Reshaping a minibinder against zebrafish beta-2-microglobulin

The target is beta-2-microglobulin from Danio rerio: KVSTPKVHVYSHFPGEYGKPNTLICYVSSFHPPDISIELLKNGQVMSDTKQTDLAFEKGWQFHLTKSVAFTPEKGDEYTCSVRHMKETKKFSWEPNM

The starting design is a helical minibinder of 88 residues: SPSLEEALEALFGQMSSFELARLWARGILRKFGVYDPEIDRELDRIFEKEEKRGDKRRLVREVVELMRRRASREKIREIVRFIEEFLQ

The two are predicted to dock like this:
Amino acid sequence: KVSTPKVHVYSHFPGEYGKPNTLICYVSSFHPPDISIELLKNGQVMSDTKQTDLAFEKGWQFHLTKSVAFTPEKGDEYTCSVRHMKETKKFSWEPNM
Amino acid sequence: SPSLEEALEALFGQMSSFELARLWARGILRKFGVYDPEIDRELDRIFEKEEKRGDKRRLVREVVELMRRRASREKIREIVRFIEEFLQ
């Protein structure tokens, strides 16, 4: 049964320009299990990202996380690009949310 | 019901990359308590080696052998049932 991924993009600390932080894309509830997660800065795939292990929660719930260390600057756009079932969706990081 | 080999073939066959297959394999092993640092290292070595070769069939065989060495028959049956139900 097909289930569309739930995606949350956030940072470890509040989004302050010029301060080291971690960008995190949290993806869950997807089926079939084939999926691709990329973190983008101004449309370019970021390097040195870390893909966490698949984590199962209670029952059949699970999630997958991709993260990267970054220092956000004014004017930069950060997105999480998720490909599932040949569809790609992009989710923007909102630093003041 | 399917064998462990058949279940893993079905699971990994839905994965477009070896990295994703590794994440699912490790996640399932951890879910069923088949986990310690040595198992993690063996799993990483298997996937790194077979990714270089591009050989999913050998990958499946090596992961099956690892699971049979490290998990009881009963645990393996639980894992197979989980994979079967998950892929339904």
């Amino acid at each position: 049964k097909v289930s569309t991924p739930k995606v949350h993009v956030y940072s470890h600390f509040p989004g302050e320009y010029g301060k080291p932080n971690t960008l995190i894309c949290y993806v869950s509830s997807f089926h079939p299990p084939d999926i691709s997660i990329e973190l983008l800065k101004n449309g370019q795939v970021m390097s040195d990202t870390k893909q966490t292990d698949l984590a199962f929660e209670k029952g059949w719930q699970f999630h997958l996380t991709k993260s990267v260390a970054f220092t956000p600057e004014k004017g930069d756009e950060y997105t999480c690009s998720v490909r599932h079932m040949k569809e790609t969706k992009k989710f923007s990081w909102e630093p003041n949310m | 019901s399917p064998s462990l080999e058949e279940a893993l073939e079905a699971l990994f066959g839905q994965m477009s990359s070896f990295e994703l297959a590794r994440l699912w394999a490790r996640g399932i092993l951890r879910k069923f308590g088949v986990y310690d640092p040595e198992i993690d290292r063996e799993l990483d070595r298997i996937f790194e080696k077979e990714e270089k070769r591009g050989d999913k069939r050998r990958l499946v065989r090596e992961v099956v052998e690892l699971m049979r060495r490290r998990a009881s028959r009963e645990k393996i049956r639980e894992i197979v049932r989980f994979i079967e139900e998950f892929l339904q």

The target site combines a loop bearing Phe30, His31, Pro33 and Asp34 with strands bearing the acidic Asp53 and the hydrophobic Leu54, Phe56, Trp60 and Phe62. The binder meets it with its second helix, the preceding loop and its fifth helix. All structures and effects on binding here are computed estimates, not measurements. Each mutant carries several swaps in the binder and is compared with the parent sequence, the best design up to that point.

The first mutant is Met15→Ile + Lys31→His + Arg70→Lys. Met15 rests on target Pro33, Lys31 lies against target Phe56 and hydrogen-bonds to the Gly59 backbone, and Arg70 has no lasting contact. Once these swaps are introduced, the predicted interaction strengthens, and the mutant becomes the parent sequence. Ile15 and binder His31 keep the packing, the Gly59 bond disappears, and binder Leu20 reaches target Ile35. The more rigid isoleucine may seat the loop better, though no swap is tested alone.

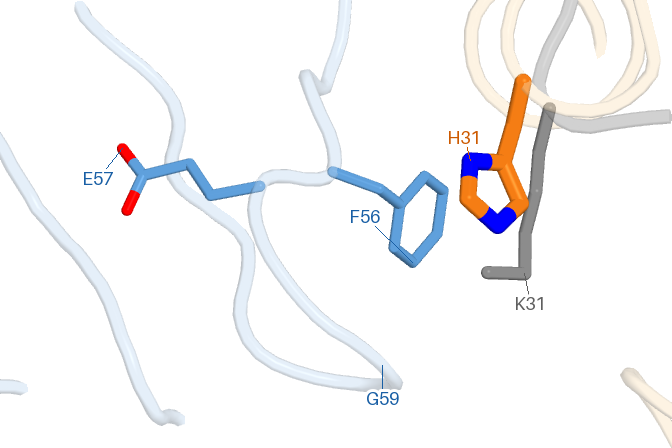
Lys31→His beside target Phe56, Glu57 and Gly59, with the old side chain gray, the new one orange and target residues blue. Throughout, dashed lines are the polar contacts of just the one model drawn; the text follows the consensus of the predictions, so the two can differ.

In Ser16→Gln + Gly27→Phe, the old serine hydrogen-bonds to target Asp34 through both backbone and side chain, while the glycine grazes target Leu54 and Phe56. Predicted binding is judged far worse than that of the parent sequence. The binder docks differently, with Phe27 on target Pro33, Asp34 and Leu54, and Gln16 disengaged. A ring probably cannot fit where glycine lets the helix approach closely.

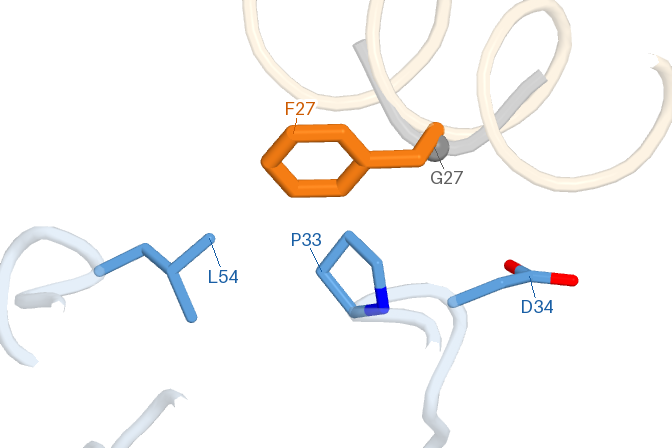
Gly27→Phe with target Pro33, Asp34 and Leu54, the old binder laid onto the new pose.

Phe32→Leu + Glu50→Gln + Val80→Ile replaces three residues with no consistent hold on the target. The prediction is essentially no change in affinity, and the parent sequence stays. Hydrogen bonds appear from binder Trp24, His31 and Gln88 to target Pro33, Gly59 and Lys1, respectively, so extra modelled bonds need not mean a better design.

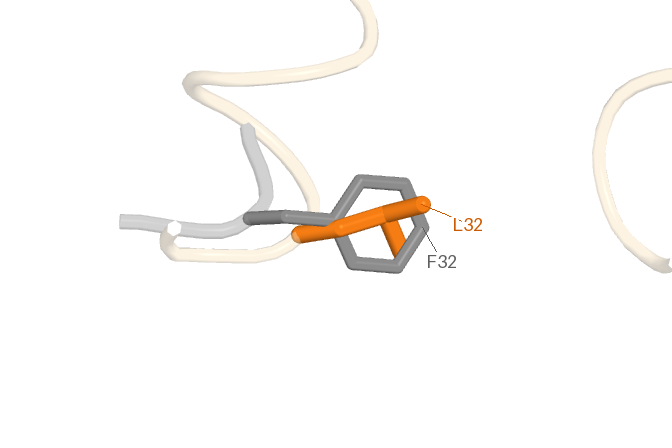
Phe32→Leu, with no target residue near enough to draw.

Arg26→Lys + His31→Phe alters a salt bridge to target Asp53 and a contact with target Phe56. With both swaps in place, the predicted interaction persists about unaltered, and neither is kept. Phe31 spreads over target Phe56, Glu57 and Lys58, but Lys26 only brushes Asp53, which binder Leu23 also releases. Broader packing may offset the lost bridge.

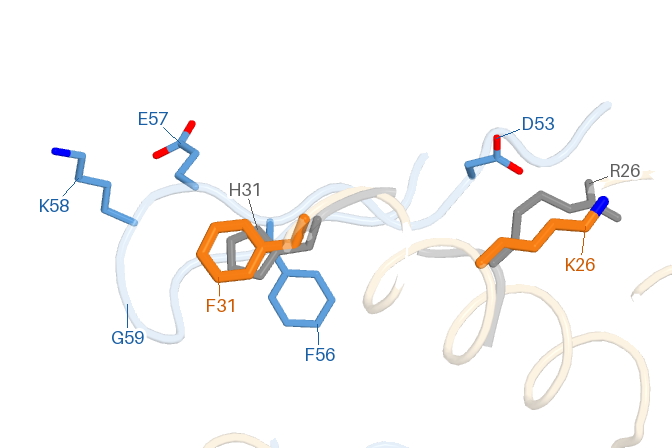
His31→Phe and Arg26→Lys with target Asp53, Phe56, Glu57 and Lys58.

Glu48→Lys + Glu50→Gln + Arg73→Glu changes charged residues in the third and fifth helices, none steadily touching the target. Computed binding is judged better, and all three swaps are carried forward. The new residues also stay off the target, while binder Trp24 gains a hydrogen bond to the target Pro33 backbone and Leu23 leaves target Asp53. These contacts hardly explain the gain; the redistributed charge might steady the binder's fold.

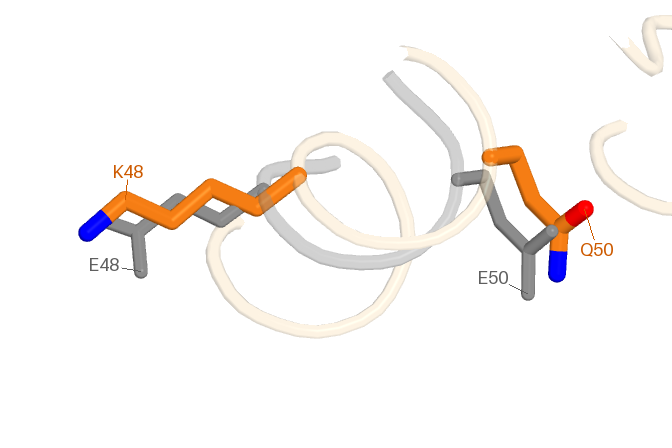
Glu48→Lys and Glu50→Gln, with no target residue within drawing range.

Next comes Ser17→Asn + Leu20→His + Leu23→Asp. Ser17 skims target Asp34, Leu20 covers target Asp34 and Ile35, and Leu23 leans on target Gln51. The result is a large predicted loss in affinity, with no reliable placement of the binder. Polar replacements probably strip away useful packing, and Asp23 may be repelled by target Asp53.

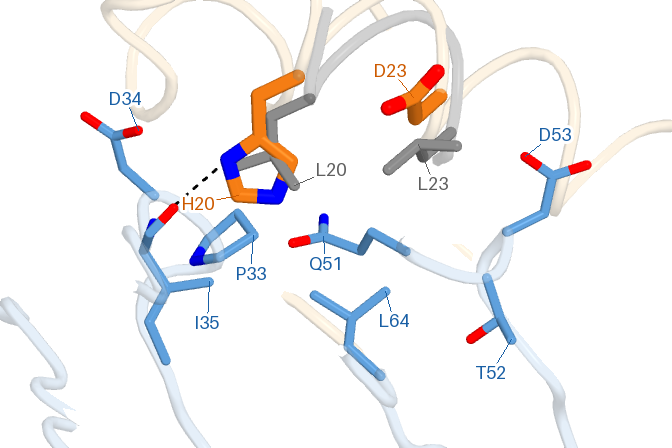
Leu20→His and Leu23→Asp with target Asp34, Ile35, Gln51 and Asp53.

Ile15→Tyr + Ser16→His + Arg26→Asn replaces the partners of target Pro33, Asp34 and Asp53, respectively. Once these swaps are made, the modelled interaction weakens sharply. The binder shifts: Tyr15 meets target His31 and Trp60, Asn26 hydrogen-bonds to target Asp34, and His16 holds nothing steadily. The loop may not accommodate two rings, and neutral asparagine cannot restore the salt bridge.

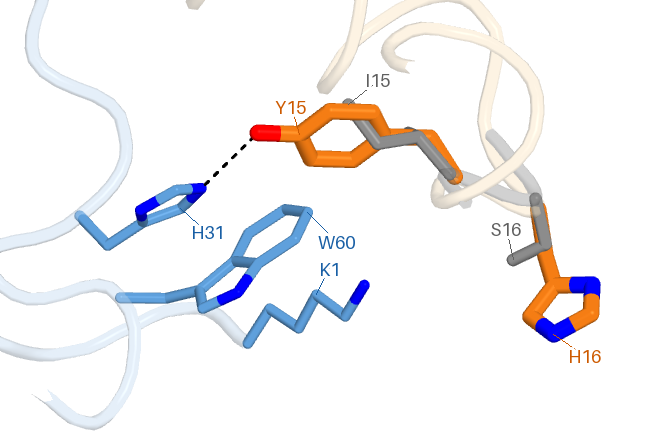
Ile15→Tyr and Ser16→His with target Lys1, His31 and Trp60, the old binder superimposed on the new pose.

Gly13→Ser + Ala21→Met + Phe32→Leu + Arg77→Glu involves four residues without stable target contacts. Predicted binding is judged roughly equivalent, so the parent sequence is retained. The replacements find no partners either, and binder Phe86 slips off target Phe62, apparently at little cost.

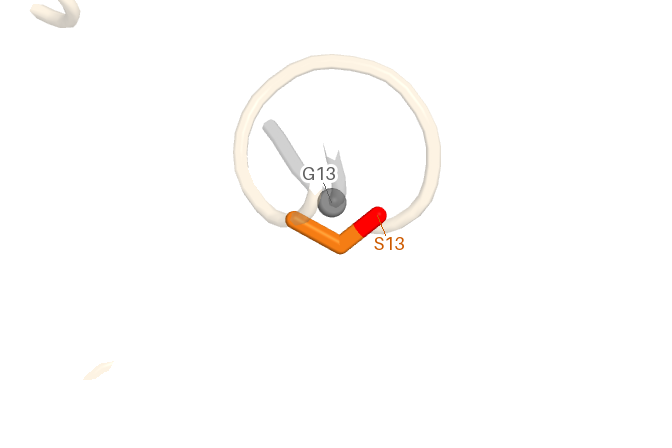
Gly13→Ser, with no target residue close enough to show.

Ile15→Met + Lys70→Arg + Val80→Ile restores two starting residues and enlarges a valine. Of the three, only Ile15 engages the target, at Pro33. Computed affinity falls steeply. Met15 still touches Pro33 and binder Leu23 regains target Asp53, but Leu20 loses target Ile35, and Trp24 loses both target Phe30 and its bond to Pro33. Since Val80→Ile appears in an earlier neutral mutant, the reversions are the likelier cause, perhaps because Ile15 helps position its neighbours.

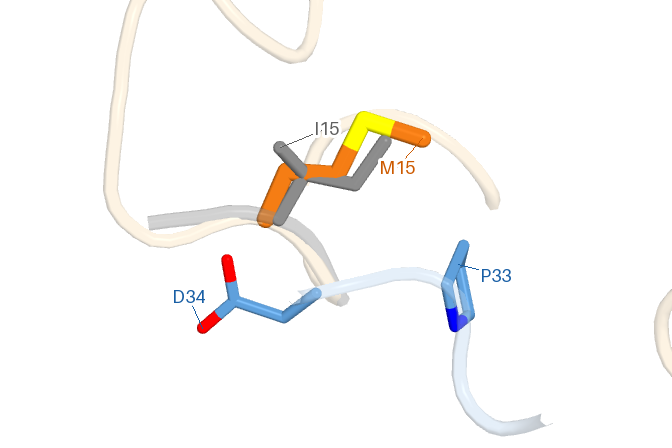
Ile15→Met beside target Pro33 and Asp34.

In Phe32→Leu + Leu59→Ala + Arg68→Glu + Val80→Ile, none of the outgoing residues keeps a contact with the target. With these swaps, the predicted interaction strengthens slightly, and all four enter the parent sequence. None of the incoming residues makes a steady contact either. Binder His31 gains a hydrogen bond to the target Gly59 backbone while Arg30 loses its salt bridge to target Asp53, a trade that leaves the small gain unexplained.

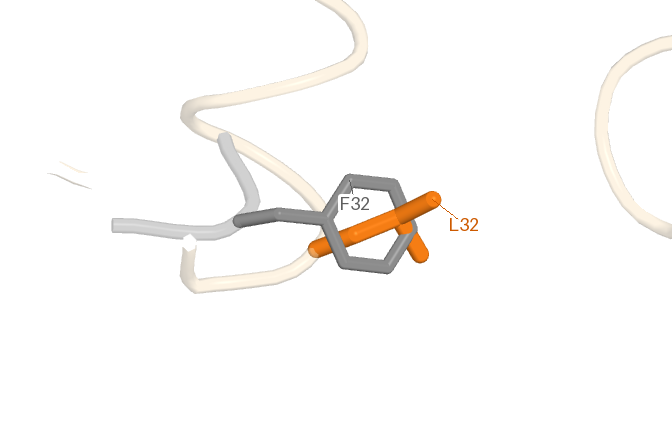
Phe32→Leu, shown without target residues because none lies close enough.

Trp24→Phe + His31→Lys changes two residues on the second helix. Trp24 nestles among target Phe30, Pro33, Leu54, Phe56 and Phe62 and bonds to the Pro33 backbone, while binder His31 holds target Phe56 and Gly59. Modelled binding is judged far worse, and no convincing docked arrangement emerges. The starting design accommodates Lys31, so suspicion falls on phenylalanine, which is smaller than tryptophan and lacks its hydrogen-bonding ring NH.

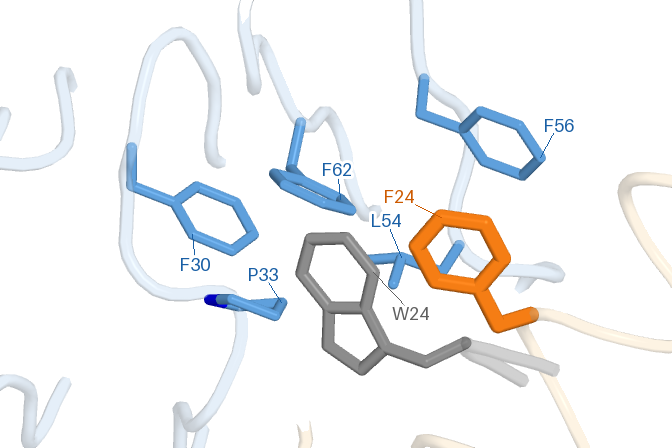
Trp24→Phe among target Phe30, Pro33, Leu54, Phe56 and Phe62.

Gly27→Val + Ile28→Trp + His31→Gln centres on target Phe56, which the glycine grazes and the other two press against; the histidine also bonds to target Gly59. A large loss in affinity is predicted. The binder's position is too uncertain to assign contacts, but added bulk at positions 27 and 28 plausibly pushes the helix off the strand.

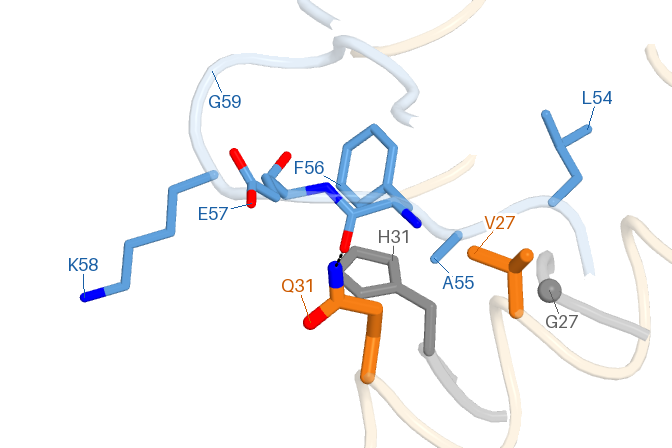
His31→Gln and Gly27→Val along target Leu54 through Gly59.

His31→Lys + Ala59→Leu + Glu68→Arg brings back three starting residues. Only the histidine touches the target, at Phe56 and Gly59. After these swaps, the predicted interaction remains much the same, and the parent sequence stands. Lys31 keeps both contacts and adds target Trp60, as do binder Glu78 and Ile79, while Leu11 reaches target Pro33. However, binder Trp24 and Ile28 leave Phe56, and Trp24 loses its hydrogen bond. Gains and losses seem to cancel, and this tolerance of lysine further implicates Trp24→Phe in the earlier drop.

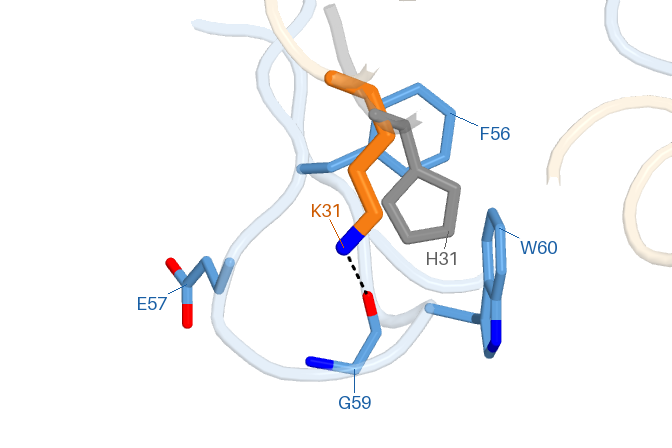
His31→Lys with target Phe56, Glu57, Gly59 and Trp60.

Trp24→Ile + Gly27→Tyr + His31→Phe replaces the tryptophan in the target's hydrophobic patch, the glycine near target Leu54, and the histidine on target Phe56 and Gly59. Against the parent sequence, predicted binding is judged far worse, with no dependable binding mode. Phe31 is tolerated in an earlier mutant, so the likely causes are isoleucine underfilling the patch, tyrosine crowding the strand, or both.

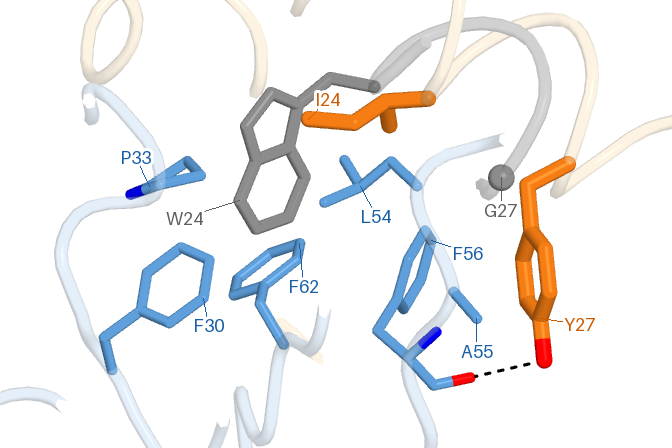
Trp24→Ile and Gly27→Tyr with target Phe30, Pro33, Leu54, Phe56 and Phe62.

In Ser16→Asn + His31→Met, the serine hydrogen-bonds to target Asp34, and the histidine contacts target Phe56 and Gly59. The prediction is a gain in affinity, and both swaps are kept. Asn16 preserves the bonds to Asp34 and adds packing, while Met31 gives up Gly59 and lies across target Phe56 and Trp60. Binder Leu11 reaches target Pro33 and Arg30 regains target Asp53, although Trp24 loses its hydrogen bond and Phe86 leaves Trp60. Compact asparagine probably suits the loop, and flexible, nonpolar methionine the aromatic pair, but their contributions cannot be separated.

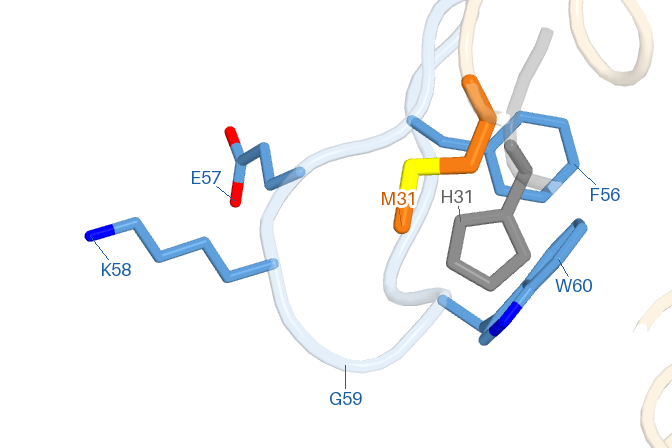
His31→Met beside target Phe56 through Trp60.

This last mutant is the best design overall, with a confidently modelled interface and predicted binding far better than at the start. It carries Met15→Ile + Ser16→Asn + Lys31→Met + Phe32→Leu + Glu48→Lys + Glu50→Gln + Leu59→Ala + Arg68→Glu + Arg70→Lys + Arg73→Glu + Val80→Ile.

Its sequence is: SPSLEEALEALFGQINSFELARLWARGILRMLGVYDPEIDRELDRIFKKQEKRGDKRRAVREVVELMERKASEEKIREIIRFIEEFLQ

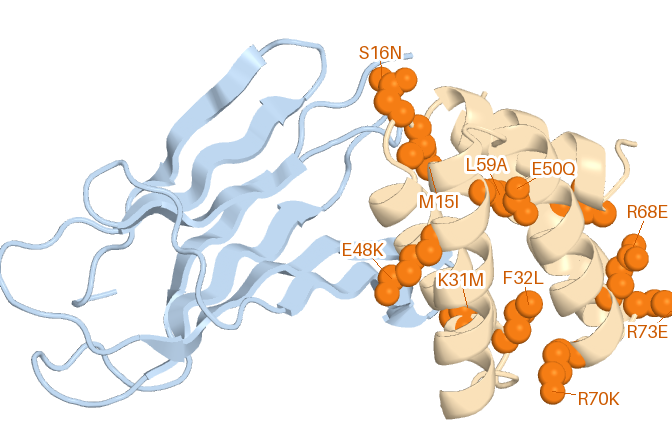
The final complex, with the target pale blue, the binder pale orange and side chains that differ from the start as orange spheres.

For this target, the predictions favor a hydrophobic centre flanked by polar anchors. Binder Trp24 fills the central patch, Ile28, Met31, Leu32 and Phe82 gather around target Phe56 and Trp60, and Phe86 covers target His31, Pro33 and Phe62. Along the target's Pro33 to Ile35 stretch, they favor isoleucine at binder position 15, a compact hydrogen-bonding residue at 16 and leucine at 20. Arginines at 26 and 30 complement target Asp53. Binder position 31 accepts varied side chains, and swaps away from the interface are worth testing even when their effects are hard to explain.

The changes to avoid, each seen only alongside other swaps, are shrinking Trp24, enlarging Gly27, making Leu20 and Leu23 polar, placing glutamine or histidine at 16, and exchanging Ile15 for tyrosine or methionine. All accompany large losses in predicted binding.